The surface this antibody covers on the RNA-binding protein KhpA, from Myxococcia, spans several strands, neighbouring helices and nearby loops, and mixes hydrophobic side chains with charged and polar ones. The binder is an Fv, made of a heavy chain (HC) and a light chain (LC) variable domain. Every structure and binding outcome here is computed rather than measured.

The target, which may be one domain of the protein: MNELVKTIVASIVDAPTEVRTFVVESGSTIVIELTVARDDIGKVIGRQGSMARSLRTILSNAATKLQRRSVLQIIE

The starting binder: VH: QVQLVESGGGVVQPGGSLRLSCAASGFTFSDYAMHWVRQVPGKGLEWVAIIYGKGGDTYYADSVQGRFTISRDNSKKTLFLRMNSLRAEDTAVYYCAKTLERTNFFAYWGQGTLVTVSS VL: DIQMTQSPSTLSASVGDRVTITCRASQGIFIYVAWYQQKPGKAPKLLIYKASNLHSGVPSRFSGSGSGTEFTLTITSLQPEDFATYYCQQSTELLTFGQGTKVEIK

Here is the predicted structure of the unmutated complex.
Amino acid sequence: MNELVKTIVASIVDAPTEVRTFVVESGSTIVIELTVARDDIGKVIGRQGSMARSLRTILSNAATKLQRRSVLQIIE
Amino acid sequence: QVQLVESGGGVVQPGGSLRLSCAASGFTFSDYAMHWVRQVPGKGLEWVAIIYGKGGDTYYADSVQGRFTISRDNSKKTLFLRMNSLRAEDTAVYYCAKTLERTNFFAYWGQGTLVTVSS
Amino acid sequence: DIQMTQSPSTLSASVGDRVTITCRASQGIFIYVAWYQQKPGKAPKLLIYKASNLHSGVPSRFSGSGSGTEFTLTITSLQPEDFATYYCQQSTELLTFGQGTKVEIK
């Protein structure tokens, strides 16, 4: 799941080498902390949050297949 | 030392408009997202809007979407909130805020500026 | 949106008391909670971030705990300057605050 997020985000940011993901499991929840270069965070959020919402939907669907919940935390 | 100073609050009639400003200093302004958070006097806090870095994307609380516009001038290190179609429920103290490094939690706040919407 | 519900709404206490304030999230938010202190006429002040990390300059009598949906702020020996309103805040999906807990002198 973190590799999917990292791959998508790396393809849309200006500094793909600054993309970091950190995965934490808490009970039935998978938490993914996403960090990007400061100048790229707007690209990850997208206009009116559209990109972040899309990323969260993709992760939610993938986690549901595993009978888990997901949390995507985008770090400023 | 991070400093945030709001201005532009005042009394306005329902349906009116107002523009708030926030002067920022003590950090590289263009590197950081900036927020507006409001508080009805004697009541709780409500996040209003965010604007990301250089010419960055914006996001709004549902309660203000389509009526408020957050913007910034990085050369002047100034954050703005243009408020249109104001309603009585928009009456609040408006704070300019910045998060703690590497978090989404507000470590830095201005003193606030009061907006009163009344006839 | 993720709703944050604090309890109690108001709390009467004496100097030296141990005070506990609870915040419940409507969905699991792991540890992405902060606690703020606010005195009348002042902006909120960050006390705790990521559930349990003490912000710089905050006295050690303040502590936070919890993960998932239930979080607590504890003051182990209430001081005169601690009479204030306290807010929790989540940062997982948008940013929402609890309704506040006013700590008053008994």

Numbering runs sequentially along each chain, not by an antibody scheme. Binder residues carry HC or LC, and unprefixed residues are the target's. Each design is compared with the parent sequence, the best one so far.

## Design 1: HC E101Y and LC T92Q

HC E101Y trades an acid for an aromatic ring in CDR-H3, and LC T92Q lengthens a polar side chain in CDR-L3. The starting binder has no reliable placement on KhpA, so neither old residue has contacts we can trust. Next to the parent sequence, this variant is predicted to bind worse. Its placement is also uncertain, leaving the loss unexplained, and both swaps are dropped.

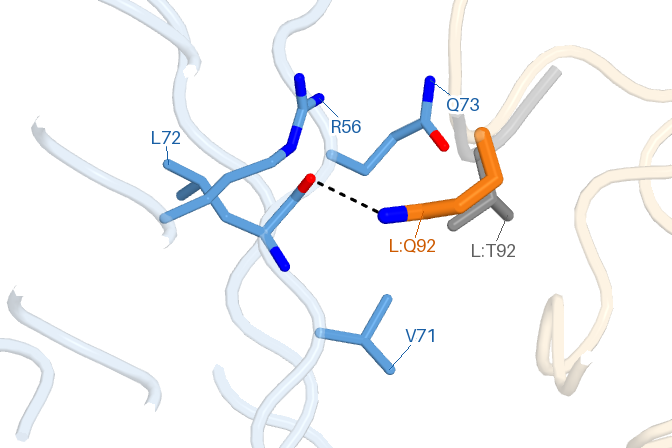
LC T92Q is shown with the old side chain in gray, the new one in orange, and target residues R56, V71, L72 and Q73 in blue. Each close-up shows one of several predicted models, with close polar atoms joined by dashes; the discussion ignores those that don't recur across predictions.

## Design 2: HC Y52L and HC T103D

HC Y52L removes a ring from CDR-H2, while HC T103D adds a negative charge to CDR-H3. The old contacts are again unknown. Modelled against the target, the variant shows a loss in affinity. It settles into no dependable pose, so we cannot say why, and neither swap is kept.

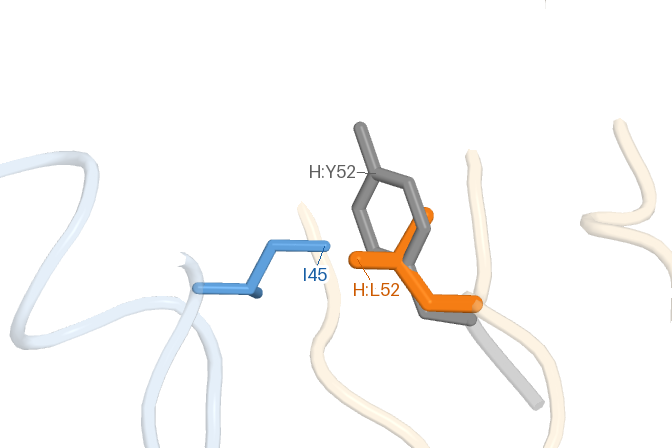
HC Y52L is shown near target I45, with the old binder laid onto the new pose.

## Design 3: HC T58S and LC I29V

HC T58S in CDR-H2 and LC I29V in CDR-L1 each trim a methyl group from a residue with no established contacts. Adding them to the binder should make binding weaker. There is still no trustworthy interface to interpret, and the parent sequence stands.

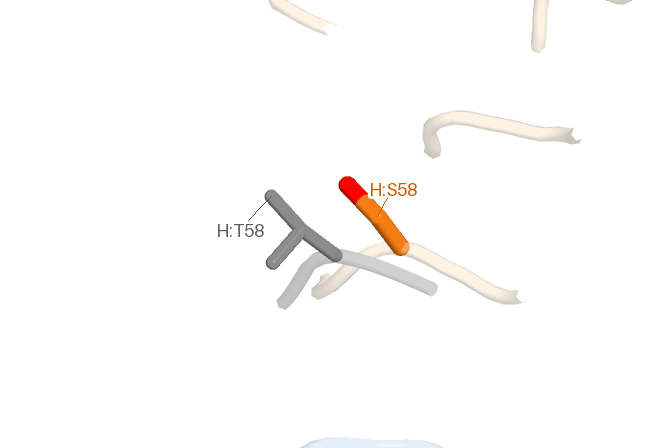
HC T58S is shown with no target residue close enough to draw.

## Design 4: LC Y32F

LC Y32F removes the hydroxyl from a CDR-L1 tyrosine whose partners cannot be assigned. With this swap, the predicted interaction is undermined. The hydroxyl may be useful, but the variant's position is too uncertain to show how. The tyrosine stays.

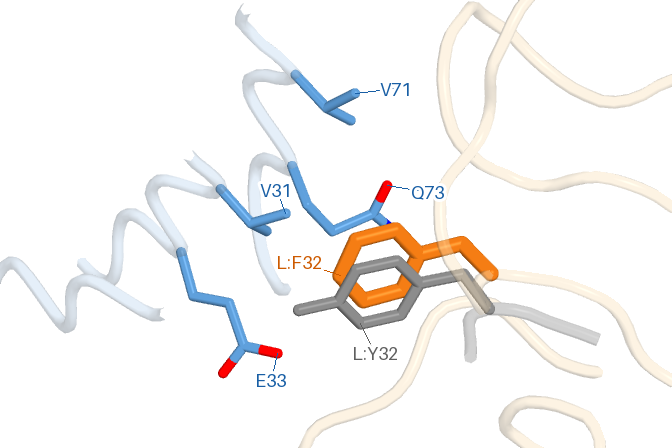
LC Y32F is shown among target residues V31, E33, V71 and Q73.

## Design 5: HC R102G

HC R102G replaces a long, positive side chain in CDR-H3, also without assignable contacts, with just a hydrogen. The computed verdict on this change: strongly stabilizing for binding.

The binder now takes up a credible pose, although HC G102 only grazes I75. The gain therefore probably comes from removing an obstacle. Arginine may crowd the target's C-terminal end, or glycine may permit a backbone shape that other residues resist. HC R102G joins the parent sequence.

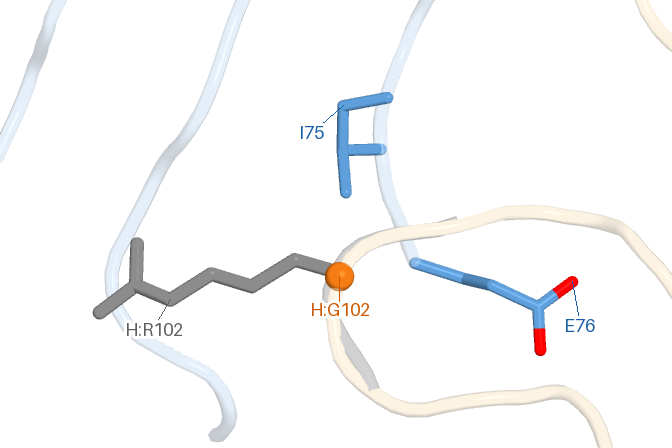
HC R102G is shown beside target residues I75 and E76.

## Design 6: LC T92V

LC T92V exchanges a hydroxyl for a methyl, keeping nearly the same shape. The threonine rests against V71 and makes a backbone hydrogen bond to R56. Next to the parent sequence, the variant is expected to bind worse.

Valine still meets V71, but the bond to R56 is gone. Across the interface, HC T58 and HC Y60 lose their backbone hydrogen bonds with Q48 and HC D57 leaves G42, while HC K54 gains contact with D39. Such distant changes suggest that the whole binder shifts when this position loses its polarity. The swap is discarded.

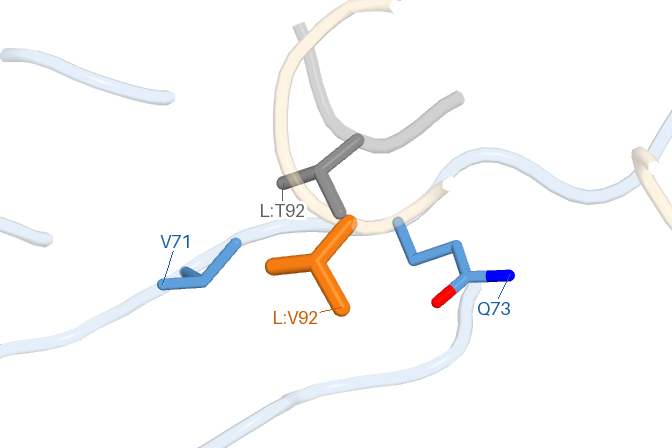
LC T92V is shown with target residues V71 and Q73.

## Design 7: HC D57V and HC F106L

HC D57V replaces a CDR-H2 aspartate that lies against G42, and HC F106L shrinks a CDR-H3 residue with no consistent target contact. Modelled against the target, the variant shows a gain in affinity.

HC V57 still lies on G42, and HC L106 likewise makes no lasting contact. A glycine leaves its helix backbone exposed, and valine may cover that spot without the cost of stripping water from a charge. Leucine could instead help by adjusting the binder's own packing. The two effects cannot be separated, and both swaps are carried forward.

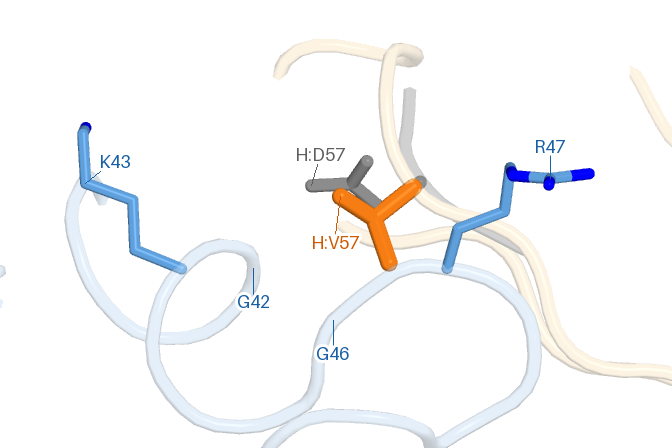
HC D57V is shown with target residues G42, K43, G46 and R47.

## Design 8: LC Y32F

LC Y32F returns, now in a parent sequence with readable contacts. The tyrosine lies across V31, V71 and Q73 on the strands and hydrogen-bonds to E33. Adding this swap should make binding weaker.

Phenylalanine keeps the packing and touches E33, but cannot hydrogen-bond to it. LC S91 loses its backbone bond to Q73 and HC Q65 leaves Q48, though HC N104 gains a bond to Q73. This site seems to need both parts of tyrosine, the ring for the valines and the hydroxyl for the acid, so tyrosine is retained.

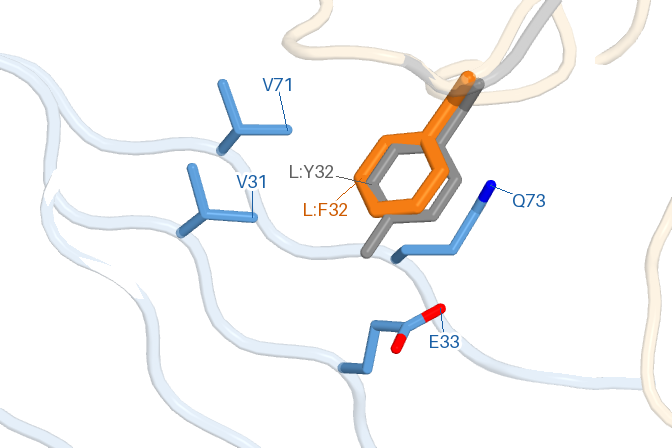
LC Y32F is shown against target residues V31, E33, V71 and Q73.

## Design 9: HC Y52W

HC Y52W enlarges a ring that sits on the helix residues I41 and I45. As a result of the swap, the modelled interaction is undermined.

Tryptophan touches the same isoleucines, so the contacts do not explain the loss. Perhaps the larger ring fits less comfortably while reaching nothing new. The parent sequence is unchanged.

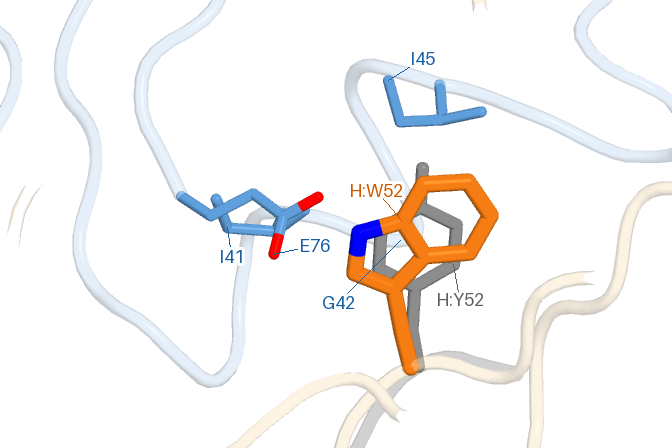
HC Y52W is shown with target residues I41, G42, I45 and E76.

## Design 10: HC I50L and LC F30Y

HC I50L moves the branch point of a side chain that only brushes E76. LC F30Y adds a hydroxyl to a ring resting on V24, S26 and V31. The computed verdict on the pair: strongly destabilizing for binding.

The binder can no longer be placed reliably. The hydroxyl might sit poorly on a largely nonpolar patch, or leucine might disturb the base of CDR-H2. Either or both could be responsible, and neither is kept.

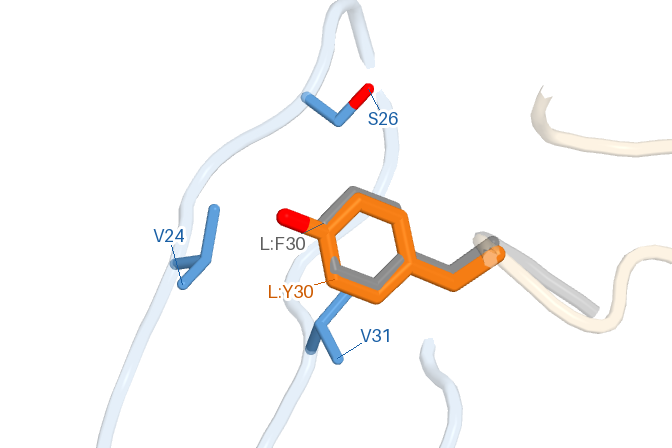
LC F30Y is shown near target residues V24, S26 and V31, with the variant laid onto the earlier design's pose.

## Design 11: LC T92I

LC T92I puts a larger, nonpolar side chain in place of a threonine that now hydrogen-bonds to Q73, alongside its backbone bond to R56. Next to the parent sequence, the variant is predicted to bind far worse.

No dependable pose remains. Like valine, isoleucine keeps threonine's branching but lacks its hydroxyl, and the extra bulk may compound the problem. Together these designs suggest a compact, polar site, and threonine stays.

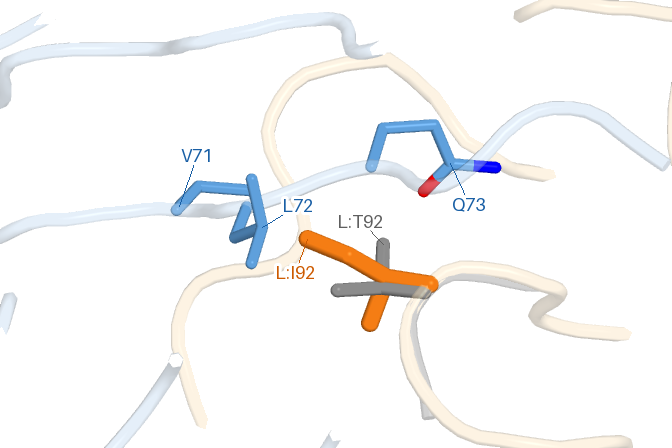
LC T92I is shown near target residues V71, L72 and Q73, with the variant laid onto the earlier design's pose.

## Design 12: HC Y32F

HC Y32F takes the hydroxyl from a CDR-H1 tyrosine that both leans on R38 and hydrogen-bonds to it. Modelled against the target, the variant shows a large loss in affinity.

Phenylalanine hardly reaches R38. HC D31 picks up a backbone bond to that arginine, but HC Y60 and HC Q65 both let go of Q48. The hydroxyl probably helps hold R38 against the ring and steadies the heavy chain's seating. The swap is not kept.

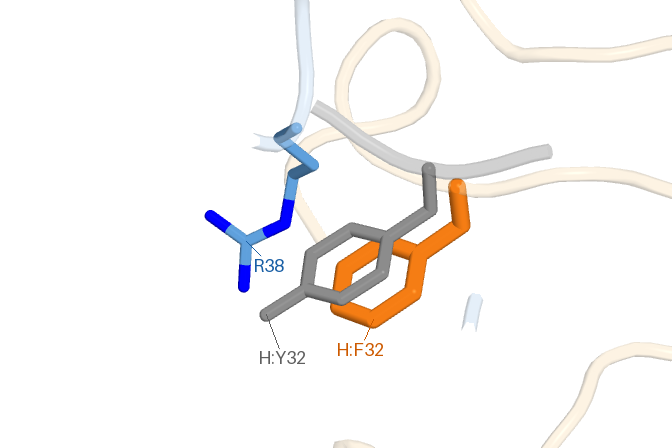
HC Y32F is shown beside target R38.

## Design 13: HC G102S

HC G102S adds a small polar side chain where glycine just skims I75. Adding it to the binder should make binding much weaker.

The pose becomes uncertain, as it is with arginine here. Since serine is small and neutral, arginine's charge and length are unlikely to be the whole story. The loop seems either to lack room for a side chain or to need glycine's backbone freedom, and glycine remains.

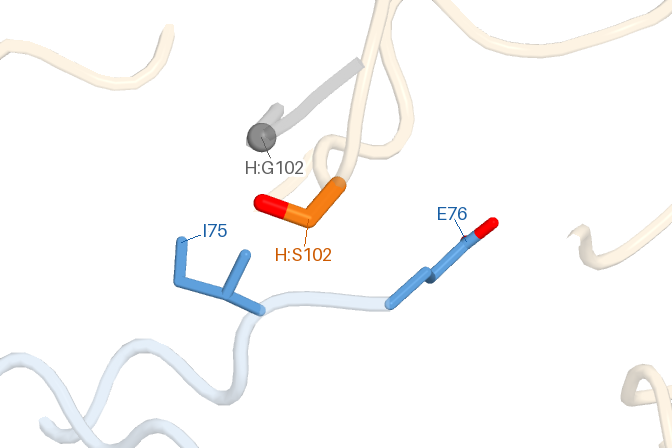
HC G102S is shown near target residues I75 and E76, with the variant laid onto the earlier design's pose.

## Design 14: HC H35R

HC H35R replaces a CDR-H1 histidine that hydrogen-bonds to E76. With this swap, the predicted interaction is reinforced.

Arginine forms a salt bridge with the same glutamate. Histidine is mostly uncharged at neutral pH, so arginine's steady positive charge and longer reach probably suit this acid better. HC H35R enters the parent sequence.

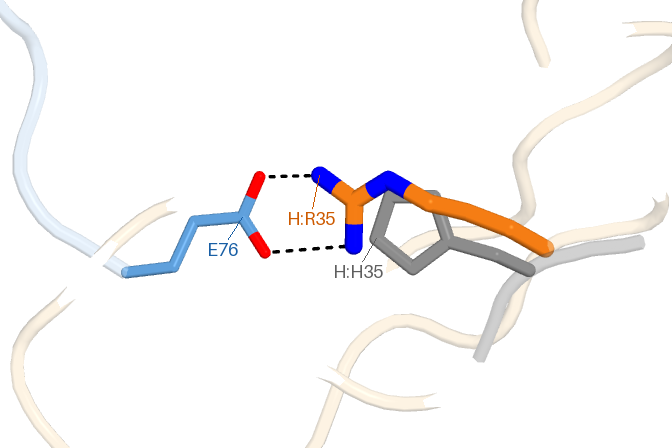
HC H35R is shown beside target E76.

## Design 15: LC S91Y

LC S91Y puts a large ring in place of a CDR-L3 serine that hydrogen-bonds to Q73 through both backbone and side chain. The computed verdict on this change: about neutral for binding.

The backbone bond survives, while the side-chain bond and the salt bridge from LC K50 to E33 disappear. HC N104 gains a hydrogen bond to Q73, which may offset those losses. With no clear gain, serine is retained.

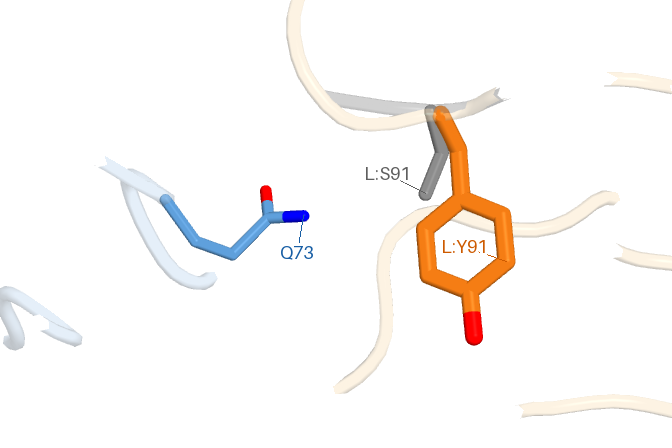
LC S91Y is shown beside target Q73.

## What KhpA wants from a binder

The best design overall is design 14, which carries HC H35R, HC D57V, HC R102G and HC F106L with an unchanged light chain. It is predicted to bind far better than the start, with a confidently modelled interface.

Its sequence: VH: QVQLVESGGGVVQPGGSLRLSCAASGFTFSDYAMRWVRQVPGKGLEWVAIIYGKGGVTYYADSVQGRFTISRDNSKKTLFLRMNSLRAEDTAVYYCAKTLEGTNFLAYWGQGTLVTVSS VL: DIQMTQSPSTLSASVGDRVTITCRASQGIFIYVAWYQQKPGKAPKLLIYKASNLHSGVPSRFSGSGSGTEFTLTITSLQPEDFATYYCQQSTELLTFGQGTKVEIK

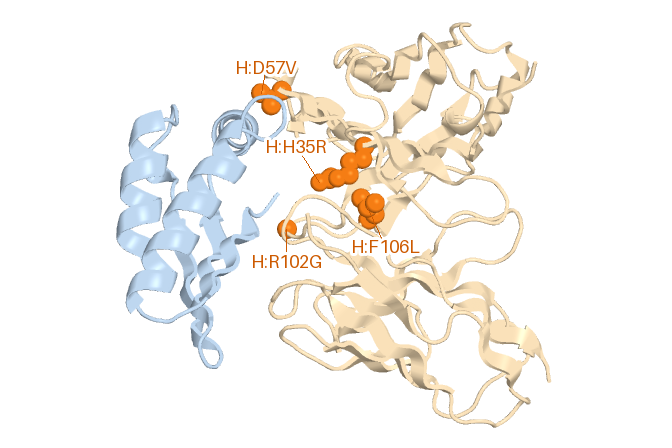
The whole final complex is shown with the target in pale blue, the binder in pale orange, and side chains that differ from the start as orange spheres.

Near the target's C-terminal end, the predictions favor glycine at HC 102 and arginine at HC 35 facing E76, while HC N104 hydrogen-bonds to the backbone of I74 and E76.

On the helical surface, they favor complementary charges beside a nonpolar patch. HC D31 and HC E101 pair with R38, and HC K54 with D39. HC Y52 covers I41, G42 and I45, and HC V57 covers G42 and G46, though its benefit is seen only together with HC F106L. In the adjoining loop, Q48 is held by the backbones of HC T58 and HC Y60, with packing from HC Y59 and HC Q65.

On the strands, they favor aromatic rings with polar support. LC F30 and LC Y32 cover the valines, LC Y32 and LC K50 engage E33, and LC S91 bonds to Q73, at a position that also tolerates tyrosine. Nearby, LC T92 and LC E93 meet the helix residue R56.

The predictions argue against a side chain at HC 102, tryptophan at HC 52, nonpolar replacements for LC T92, and the pairing of HC I50L with LC F30Y. They also favor keeping the hydroxyls of both LC Y32 and HC Y32, even though the latter is not among the final model's main contacts.